Scientist: The target is nucleoside 2-deoxyribosyltransferase from Actinomycetota, possibly a single domain of it, and the binder is a nanobody.

The target sequence is: MARPTPQRRRRHDPREGMEPMTTRTSRPRAYVAGPLFDEGERWFIEKVDALVAAAGFDTFLPHRDNPPKDEFNVRQIFENDKRGIDECDVVVANLNGITTDDGTAWELGYAYATGKYLIGLHTDWRMRFQHEVVNLMLECSLHRMVRSLEELQVALAEWTAKRPG

The starting nanobody is: EVQLVESGGGVVQPGGSLRLSCAASGFTVSPLFMYWYRQAAGIERELIASILYSGRIVYVDSVKGRFTISRDNSENTMYLQMNSLRAEDTGLYYCAALDLYSDPPSKIYWGQGTLVTVSS

Predicted starting complex, target first:
């Protein structure tokens, strides 16, 4: 199905001097990627999501924005996640772990191929002294790699500041 | 309960200055991230400046060089010094804070907004 066309100006809104916040559309969108398998992973990615939202983005967070996974909805979840990436401007991906989560890696590859801005977040201290803490295909595809939530906030703000006017 | 209260808005001529304050209370731990947003009539809120607990600052280009954000962590108060104000700076100015330590987790808090009007 074709995505809806952006519409022309609305009519009953000649701006009677008070346009409420309900007008949307120009906020940038972010896809928040990362493993969701245990409570710690879900807890952490929810912090990441909150930080991205606070930086002025509408966010897609897969475990929030999909129904619970079951035997019958795997395709739906895949299509929803893929649509979330298609519609985003920025992907923020949690790269923590001995290896990057394979779902996250696929999402980064797809987002790279479709021209999205990619920020990898790596806060995992287990690998602080290694030269190759993230697979080269992932690392080289990123526009930014950040090592803390403070750095992530800065990276998001810098991206926002450089958006074409 | 957590509250953010902005103050310092008002009417000013182009080229003038205002200083906004955001007093934060009710946080168990000072927020790592605090923000100023602005909303002109008919437009979505936009982030204009952010300041981290460490003092690290980012501005959007339209205010860089004219606005200065700061925070006093001992008083949980954030400030926005606005200089060289222009008509397009007119709008509601919102303080926001992200509390990463809240339970349930991670909540952004908003103030009520303080109105800045720049008019000749």
């Amino acid at each position: 199905m074709a995505r809806p066309t952006p519409q022309r100006r609305r009519r009953h809104d000649p701006r009677e001097g008070m346009e409420p916040m309900t007008t949307r559309t120009s906020r940038p969108r972010a896809y928040v990627a990362g493993p969701l398998f245990d409570e710690g992973e879900r807890w952490f990615i929810e912090k990441v999501d909150a930080l991205v939202a606070a930086a002025g983005f509408d966010t897609f967070l897969p475990h929030r924005d999909n129904p619970p996974k079951d035997e019958f909805n795997v395709r739906q979840i895949f299509e929803n996640d893929k649509r979330g990436i298609d519609e985003c401007d920025v992907v923020v991906a949690n790269l923590n772990g001995i290896t990057t989560d394979d779902g996250t890696a696929w999402e980064l590859g797809y987002a790279y191929a479709t021209g999205k801005y990619l920020i990898g977040l790596h806060t995992d201290w287990r690998m602080r002294f290694q030269h190759e803490v993230v697979n080269l295909m992932l690392e080289c595809s990123l526009h930014r790699m950040v090592r803390s939530l403070e750095e992530l906030q800065v990276a998001l703000a810098e991206w926002t500041a450089k958006r074409p006017g | 309960e957590v509250q953010l209260v902005e103050s310092g808005g008002g009417v000013v001529q182009p080229g003038g200055s205002l200083r906004l304050s955001c007093a934060a209370s009710g946080f168990t731990v000072s927020p790592l991230f605090m923000y100023w947003y602005r909303q002109a009539a008919g437009i979505e809120r936009e982030l204009i400046a952010s300041i981290l607990y460490s003092g690290r600052i980012v501005y959007v280009d339209s205010v860089k060089g004219r606005f200065t954000i700061s925070r006093d962590n001992s008083e949980n108060t954030m400030y926005l010094q606005m200089n060289s104000l222009r008509a397009e700076d007119t709008g509601l100015y919102y303080c926001a804070a992200l509390d990463l330590y809240s339970d349930p987790p991670s909540k952004i808090y908003w103030g009520q907004g303080t109105l800045v009007t720049v008019s000749s």

Where does it sit on the target?

Colleague: On a mostly helical surface, formed by the target's stretches from W43 to A55 and from L149 to A161, with R27 on a loop. Alanines and leucines there lie among polar residues such as K47, E150 and Q153. All structures and binding effects discussed here are computed predictions rather than measurements. Numbering runs sequentially along each chain and follows no antibody scheme.

Scientist: Each mutant is compared with the baseline, the best design so far. What does F33V in CDR1 do?

Colleague: Predicted affinity is lower. The binder's F33 lies against the target's L51, L149, E150 and Q153, spanning both helical stretches. A short, branched valine probably covers that surface less well, though the mutant has no reliable pose to confirm it.

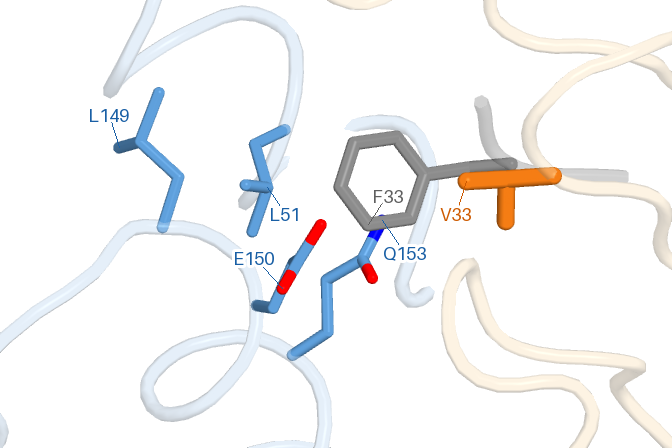
F33V beside target L51, L149, E150 and Q153, with the old side chain gray, the new one orange and target residues blue. The close-ups each come from a single predicted structure, whose polar contacts are dashed; the description keeps to bonds found in a majority of the models.

Scientist: What about F33D together with L98W in CDR3?

Colleague: That gives much lower predicted affinity. The binder's L98 normally rests on the target's A50, L51 and A54, and the mutant cannot be placed with confidence. Charge at position 33 or crowding by tryptophan could each disturb this nonpolar patch.

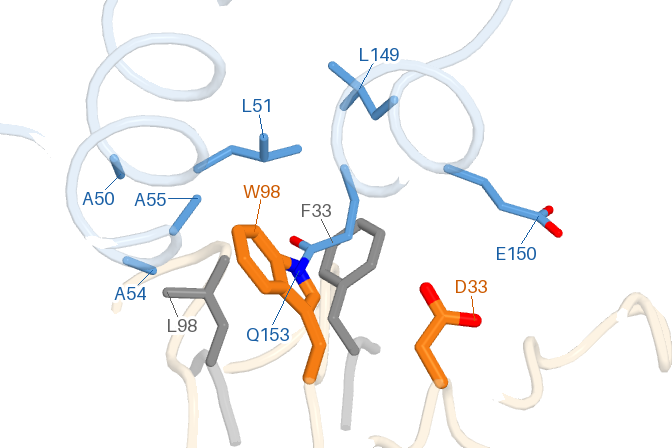
F33D and L98W with target A50, L51, A54, L149, E150 and Q153.

Scientist: And S54Y in CDR2 with I108L in CDR3?

Colleague: Predicted affinity is much lower for this pair. In the baseline, binder S54 only grazes target E150, while binder I108 rests on target A54. The new contacts are uncertain. Tyrosine may be too bulky for its place, but the two effects are not separated here.

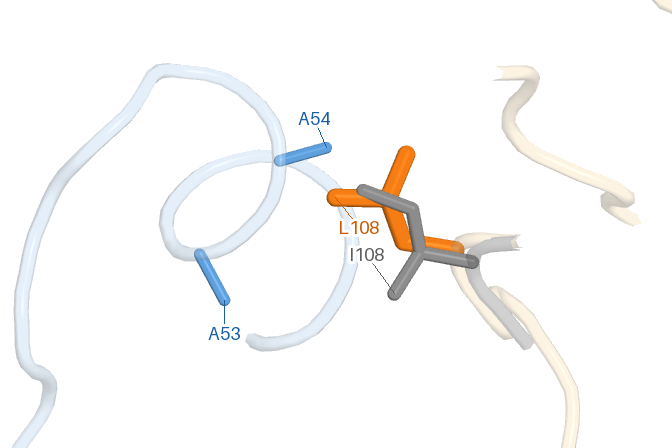
I108L overlaid on the baseline pose, with target A53 and A54.

Scientist: How does F33K fare with S50L and L52N in CDR2?

Colleague: It has much lower predicted affinity, and no dependable pose. The binder's S50 hydrogen bonds to target Q153, which a leucine side chain cannot do, and its L52 leans on target E150. Lysine also replaces the ring beside target L51 with a charge. Any of these could contribute.

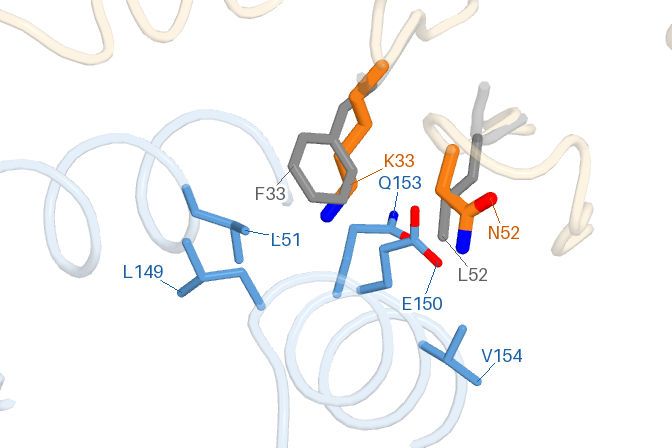
F33K and L52N overlaid on the baseline pose, with target L51, L149, E150, Q153 and V154.

Scientist: What does F33D do alone?

Colleague: Predicted affinity is much lower, so this mutation needs no help from L98W to do harm. Where the aspartate ends up is unclear. The likely cost is losing the ring while pushing a charge toward the target's nonpolar L51 and L149 and its acidic E150.

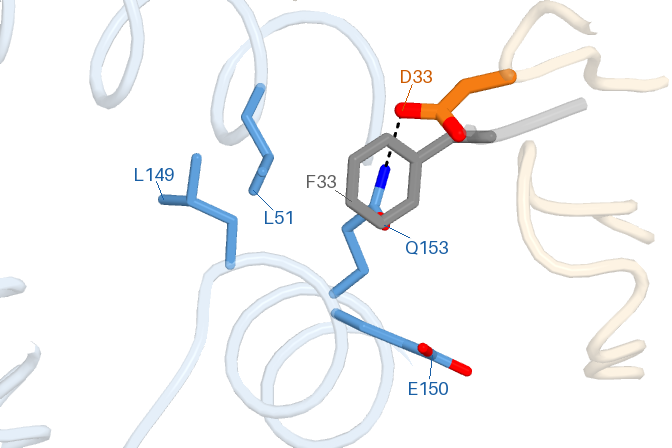
F33D with target L51, L149, E150 and Q153.

Scientist: Suppose F33S comes with Y59P in CDR2 and Y101N in CDR3.

Colleague: Then predicted affinity is far lower, with the binding mode unresolved. Binder Y59 and Y101 only brush target A161 and K47, respectively, so the largest direct loss is probably the F33 ring. Proline could also distort the binder's backbone, however, so the blame cannot be assigned.

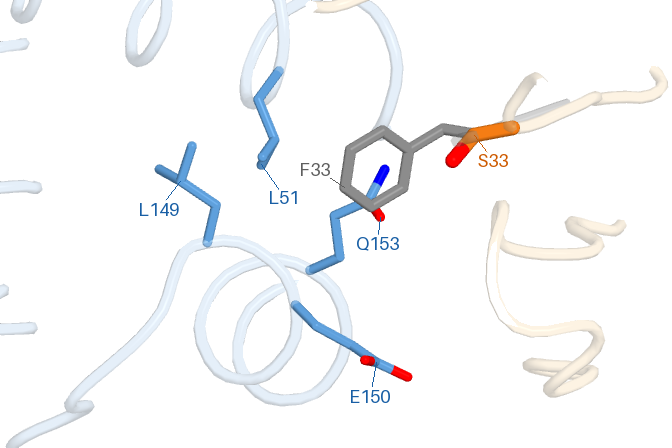
F33S with target L51, L149, E150 and Q153.

Scientist: What happens with L32F in CDR1 and R56N in CDR2?

Colleague: Predicted affinity is about the same. Binder L32 skims target E150 and binder R56 rests on target V154, while neither replacement keeps a steady contact. Binder V58 also leaves V154. In exchange, binder L52 reaches target Q153, and binder Y53 and S54 gain backbone hydrogen bonds to E150. These changes may cancel, and the starting design remains the baseline.

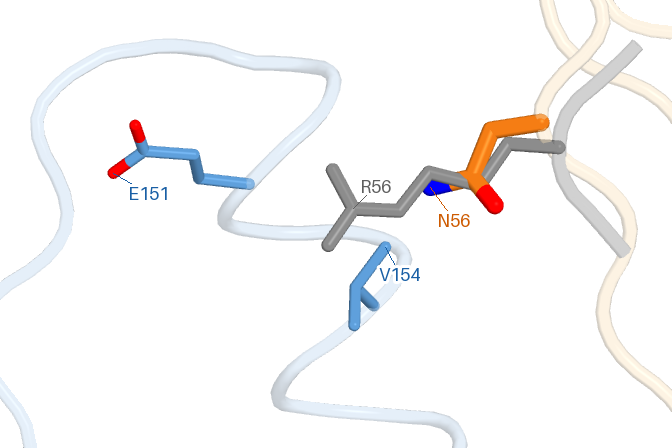
R56N with target E151 and V154.

Scientist: How about P104D and S106P, both in CDR3?

Colleague: Predicted affinity is much higher, and both mutations enter the baseline. Where the binder's S106 hardly meets target E46, K47 and A50, P106 nestles against them. Binder P104 has no stable contact, and D104 sits near the like charge of E46, which looks unhelpful. Better packing and perhaps a stiffer loop make P106 the plausible source of the gain, but no mutant isolates it.

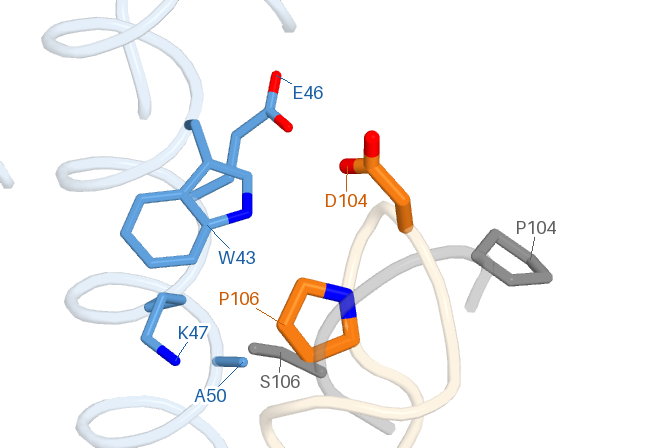
P104D and S106P with target W43, E46, K47 and A50.

Scientist: On that baseline, what does F33L do?

Colleague: It leaves predicted affinity essentially unchanged, and F33 stays. Here the ring contacts target L51 and E150, whereas leucine merely grazes target Q153. The binder also loses the packing of Y35 on Q153 and of R56 on target V154. Those losses do not explain the even result, though leucine may retain enough nonpolar bulk and reach to serve where valine falls short.

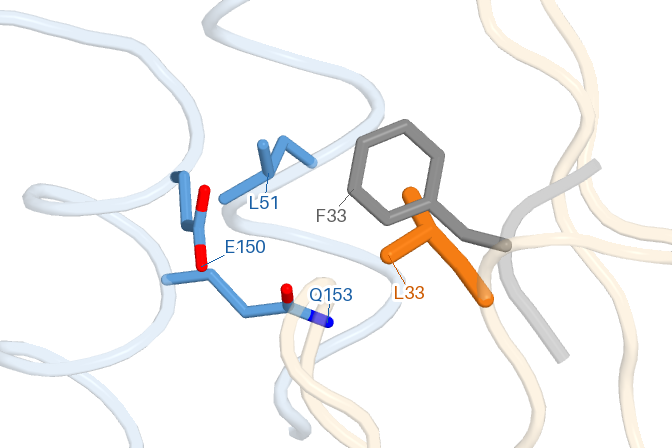
F33L with target L51, E150 and Q153.

Scientist: And S50D combined with L98G?

Colleague: The combination has much lower predicted affinity and no trustworthy pose. Glycine removes the side chain covering target A50, L51 and A54, and aspartate puts a charge where a small neutral serine bonds to target Q153. Either could be costly.

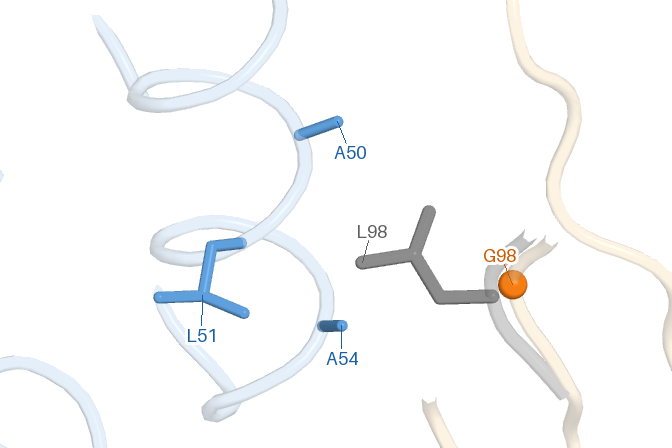
L98G overlaid on the baseline pose, with target A50, L51 and A54.

Scientist: What comes of V58L in CDR2?

Colleague: Higher predicted affinity, so L58 joins the baseline. Valine touches target A157, while the longer leucine lies against target Q153 and V154, suggesting that its reach suits this helix. The close approach of binder D104 to target E46 also disappears, which may help.

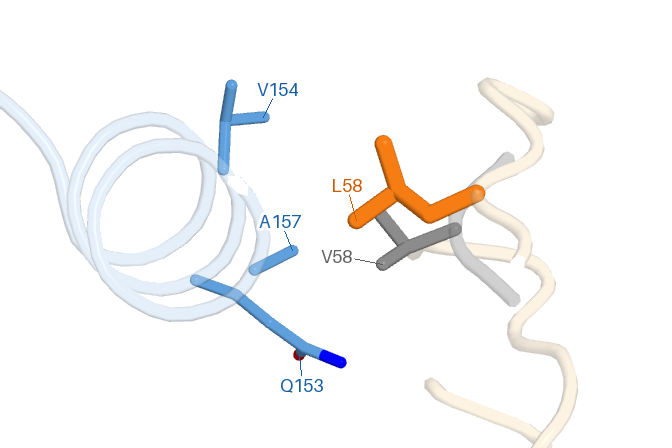
V58L with target Q153, V154 and A157.

Scientist: What about R56L with L100D and Y101F in CDR3?

Colleague: Predicted affinity comes out much lower, and the mutant's placement is uncertain. Binder L100 both packs against target K47 and makes a backbone hydrogen bond to it. Aspartate might seem a natural partner for lysine, but it gives up leucine's nonpolar surface. The binder's R56 contact with target V154 and its light Y101 contact with K47 are also at stake, so the cause stays open.

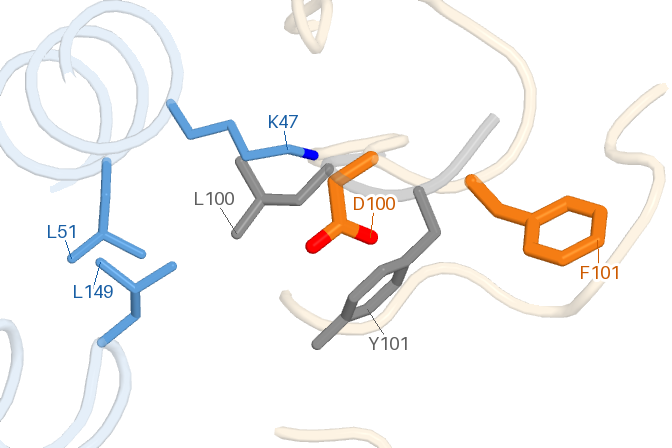
L100D and Y101F overlaid on the baseline pose, with target K47, L51 and L149.

Scientist: How does F33G compare?

Colleague: Its predicted affinity is lower. Glycine keeps none of the ring's contacts with target L51 and E150, binder Y35 stops packing on target Q153, and binder D104 again nears target E46. Binder L32 now touches L51, perhaps compensating in part. An empty space here seems less costly than an aspartate, although the baselines differ.

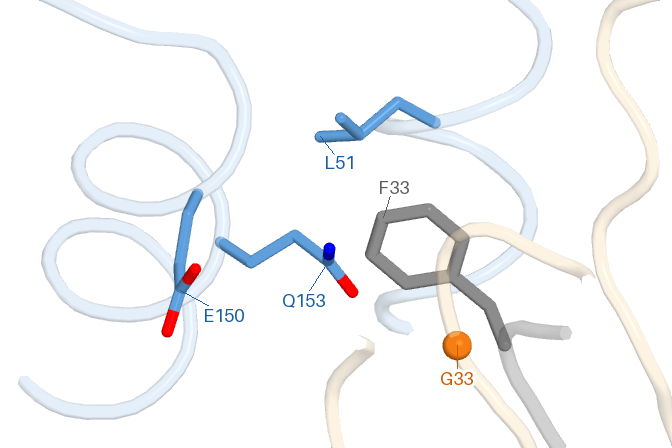
F33G with target L51, E150 and Q153.

Scientist: Take F33I, L52H and L100Y together.

Colleague: They give far lower predicted affinity, without a clear pose. In the baseline, binder F33 covers target L51 and E150, binder L52 meets target E150 and Q153, and binder L100 holds target K47. Reshaping all these side chains at once may spoil the fit along both helical stretches.

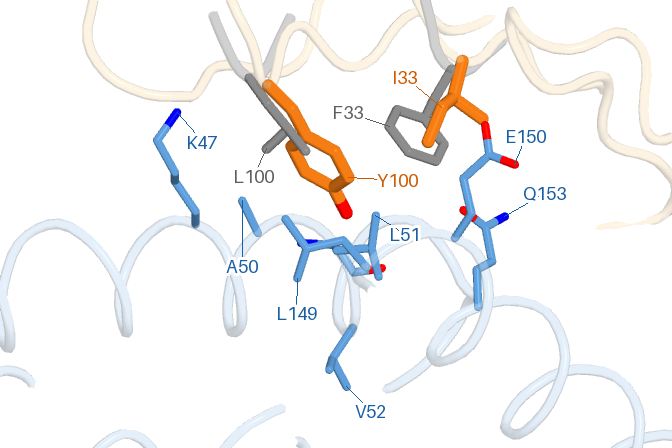
F33I and L100Y overlaid on the baseline pose, with target K47, L51, L149, E150 and Q153.

Scientist: What do P31D in CDR1, P53 in place of tyrosine in CDR2, or Y53P, and I108L do together?

Colleague: Predicted affinity is higher, and all three are carried forward. Binder position 31 has no steady contact before or after. P53 packs against target E150 in place of Y53's backbone hydrogen bond, and L108 keeps target A54 while giving up target A53. Elsewhere, binder F33 gains target L149, binder L100 gains target L51, and binder S102 makes a backbone hydrogen bond to target K47.

In the framework, binder Y37 loses its bond to the backbone of target G56, and binder E44 loses both a salt bridge to target R27 and a close approach to the like-charged target D58. The gain may reflect a small resettling of the interface, and no one mutation can be credited. Since I108L is tolerated here, S54Y becomes the likelier culprit in their earlier pairing.

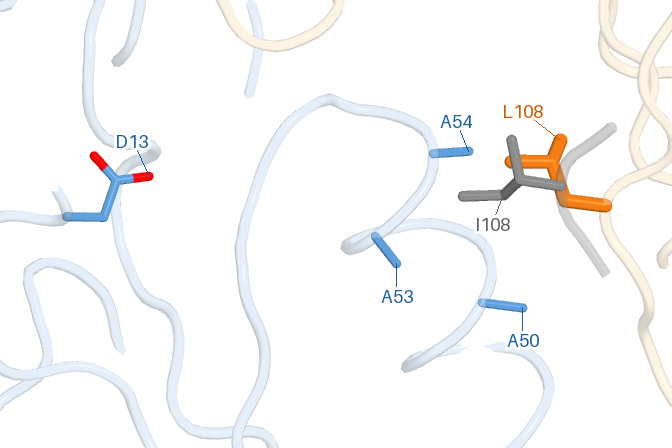
I108L with target D13, A50, A53 and A54.

Scientist: And Y35Q in CDR1 with L52H and L100Y?

Colleague: Much lower predicted affinity follows, and the new contacts cannot be trusted. Binder Y35 rests on target A54 and Q153 and hydrogen bonds to the latter. Binder L52 covers target E150 and Q153, and binder L100 now spans target K47, L51 and L149. Both mutants carrying L52H and L100Y fare poorly, which casts suspicion on that pair, but each includes another mutation.

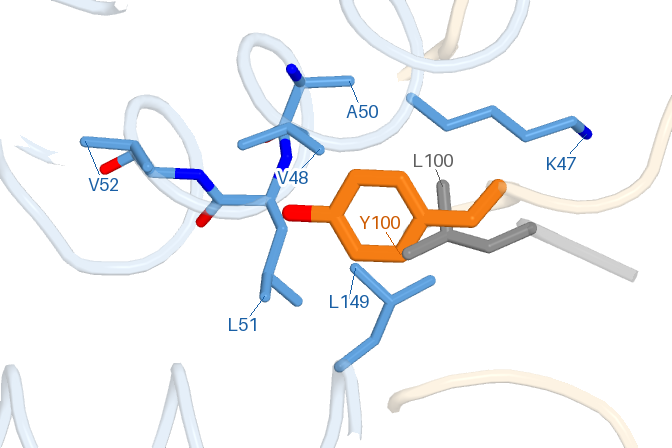
L100Y overlaid on the baseline pose, with target K47, A50, L51 and L149.

Scientist: What is the effect of Y35I with L98F?

Colleague: Predicted affinity is much lower, and the pose shifts. I35 keeps target A54 but loses tyrosine's packing and hydrogen bond with target Q153. F98 touches target A50 and L51, as leucine does. Binder F33 trades target L149 and E150 for Q153, and binder L100 no longer packs on target K47. The missing tyrosine or the added bulk at position 98 may displace these neighbours.

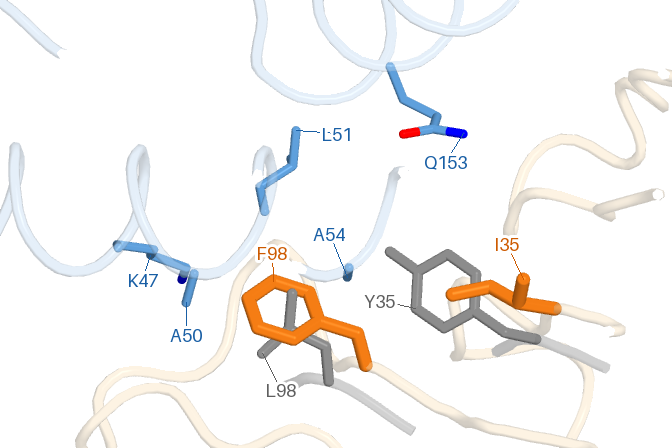
Y35I and L98F with target K47, A50, L51, A54 and Q153.

Scientist: Which design ranks best overall?

Colleague: The one carrying P31D, Y53P, V58L, P104D, S106P and I108L. Its predicted affinity is much higher than the starting design's, and its interface is modelled with confidence.

Its sequence is: EVQLVESGGGVVQPGGSLRLSCAASGFTVSDLFMYWYRQAAGIERELIASILPSGRILYVDSVKGRFTISRDNSENTMYLQMNSLRAEDTGLYYCAALDLYSDDPPKLYWGQGTLVTVSS

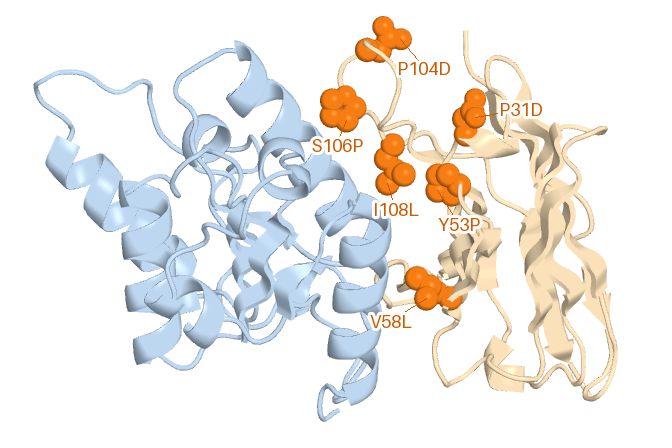
The whole final complex, with the target pale blue, the binder pale orange and side chains that differ from the start as orange spheres.

Scientist: So what does this target want from a binder?

Colleague: The predictions favor nonpolar side chains of fitting size over the target's A50, L51, A54 and L149, supplied by the binder's F33, L98, L100 and L108. Single mutations give the clearest guidance: phenylalanine or leucine at binder position 33, and leucine over valine at 58. The best design also has P106 against target E46, K47 and A50, and L52 and P53 against target E150. Hydrogen bonds surround this packing, from binder Y35 and S50 to target Q153, from binder S54 to E150, and from the CDR3 backbone to K47.

The predictions disfavor glycine, valine and especially aspartate at binder position 33. With less certainty, because the mutations come in groups, they also argue against replacing the binder's Y35, S50 or L52, putting a large ring at 54, or exchanging the leucines at 98 and 100 for aromatic, charged or very small residues.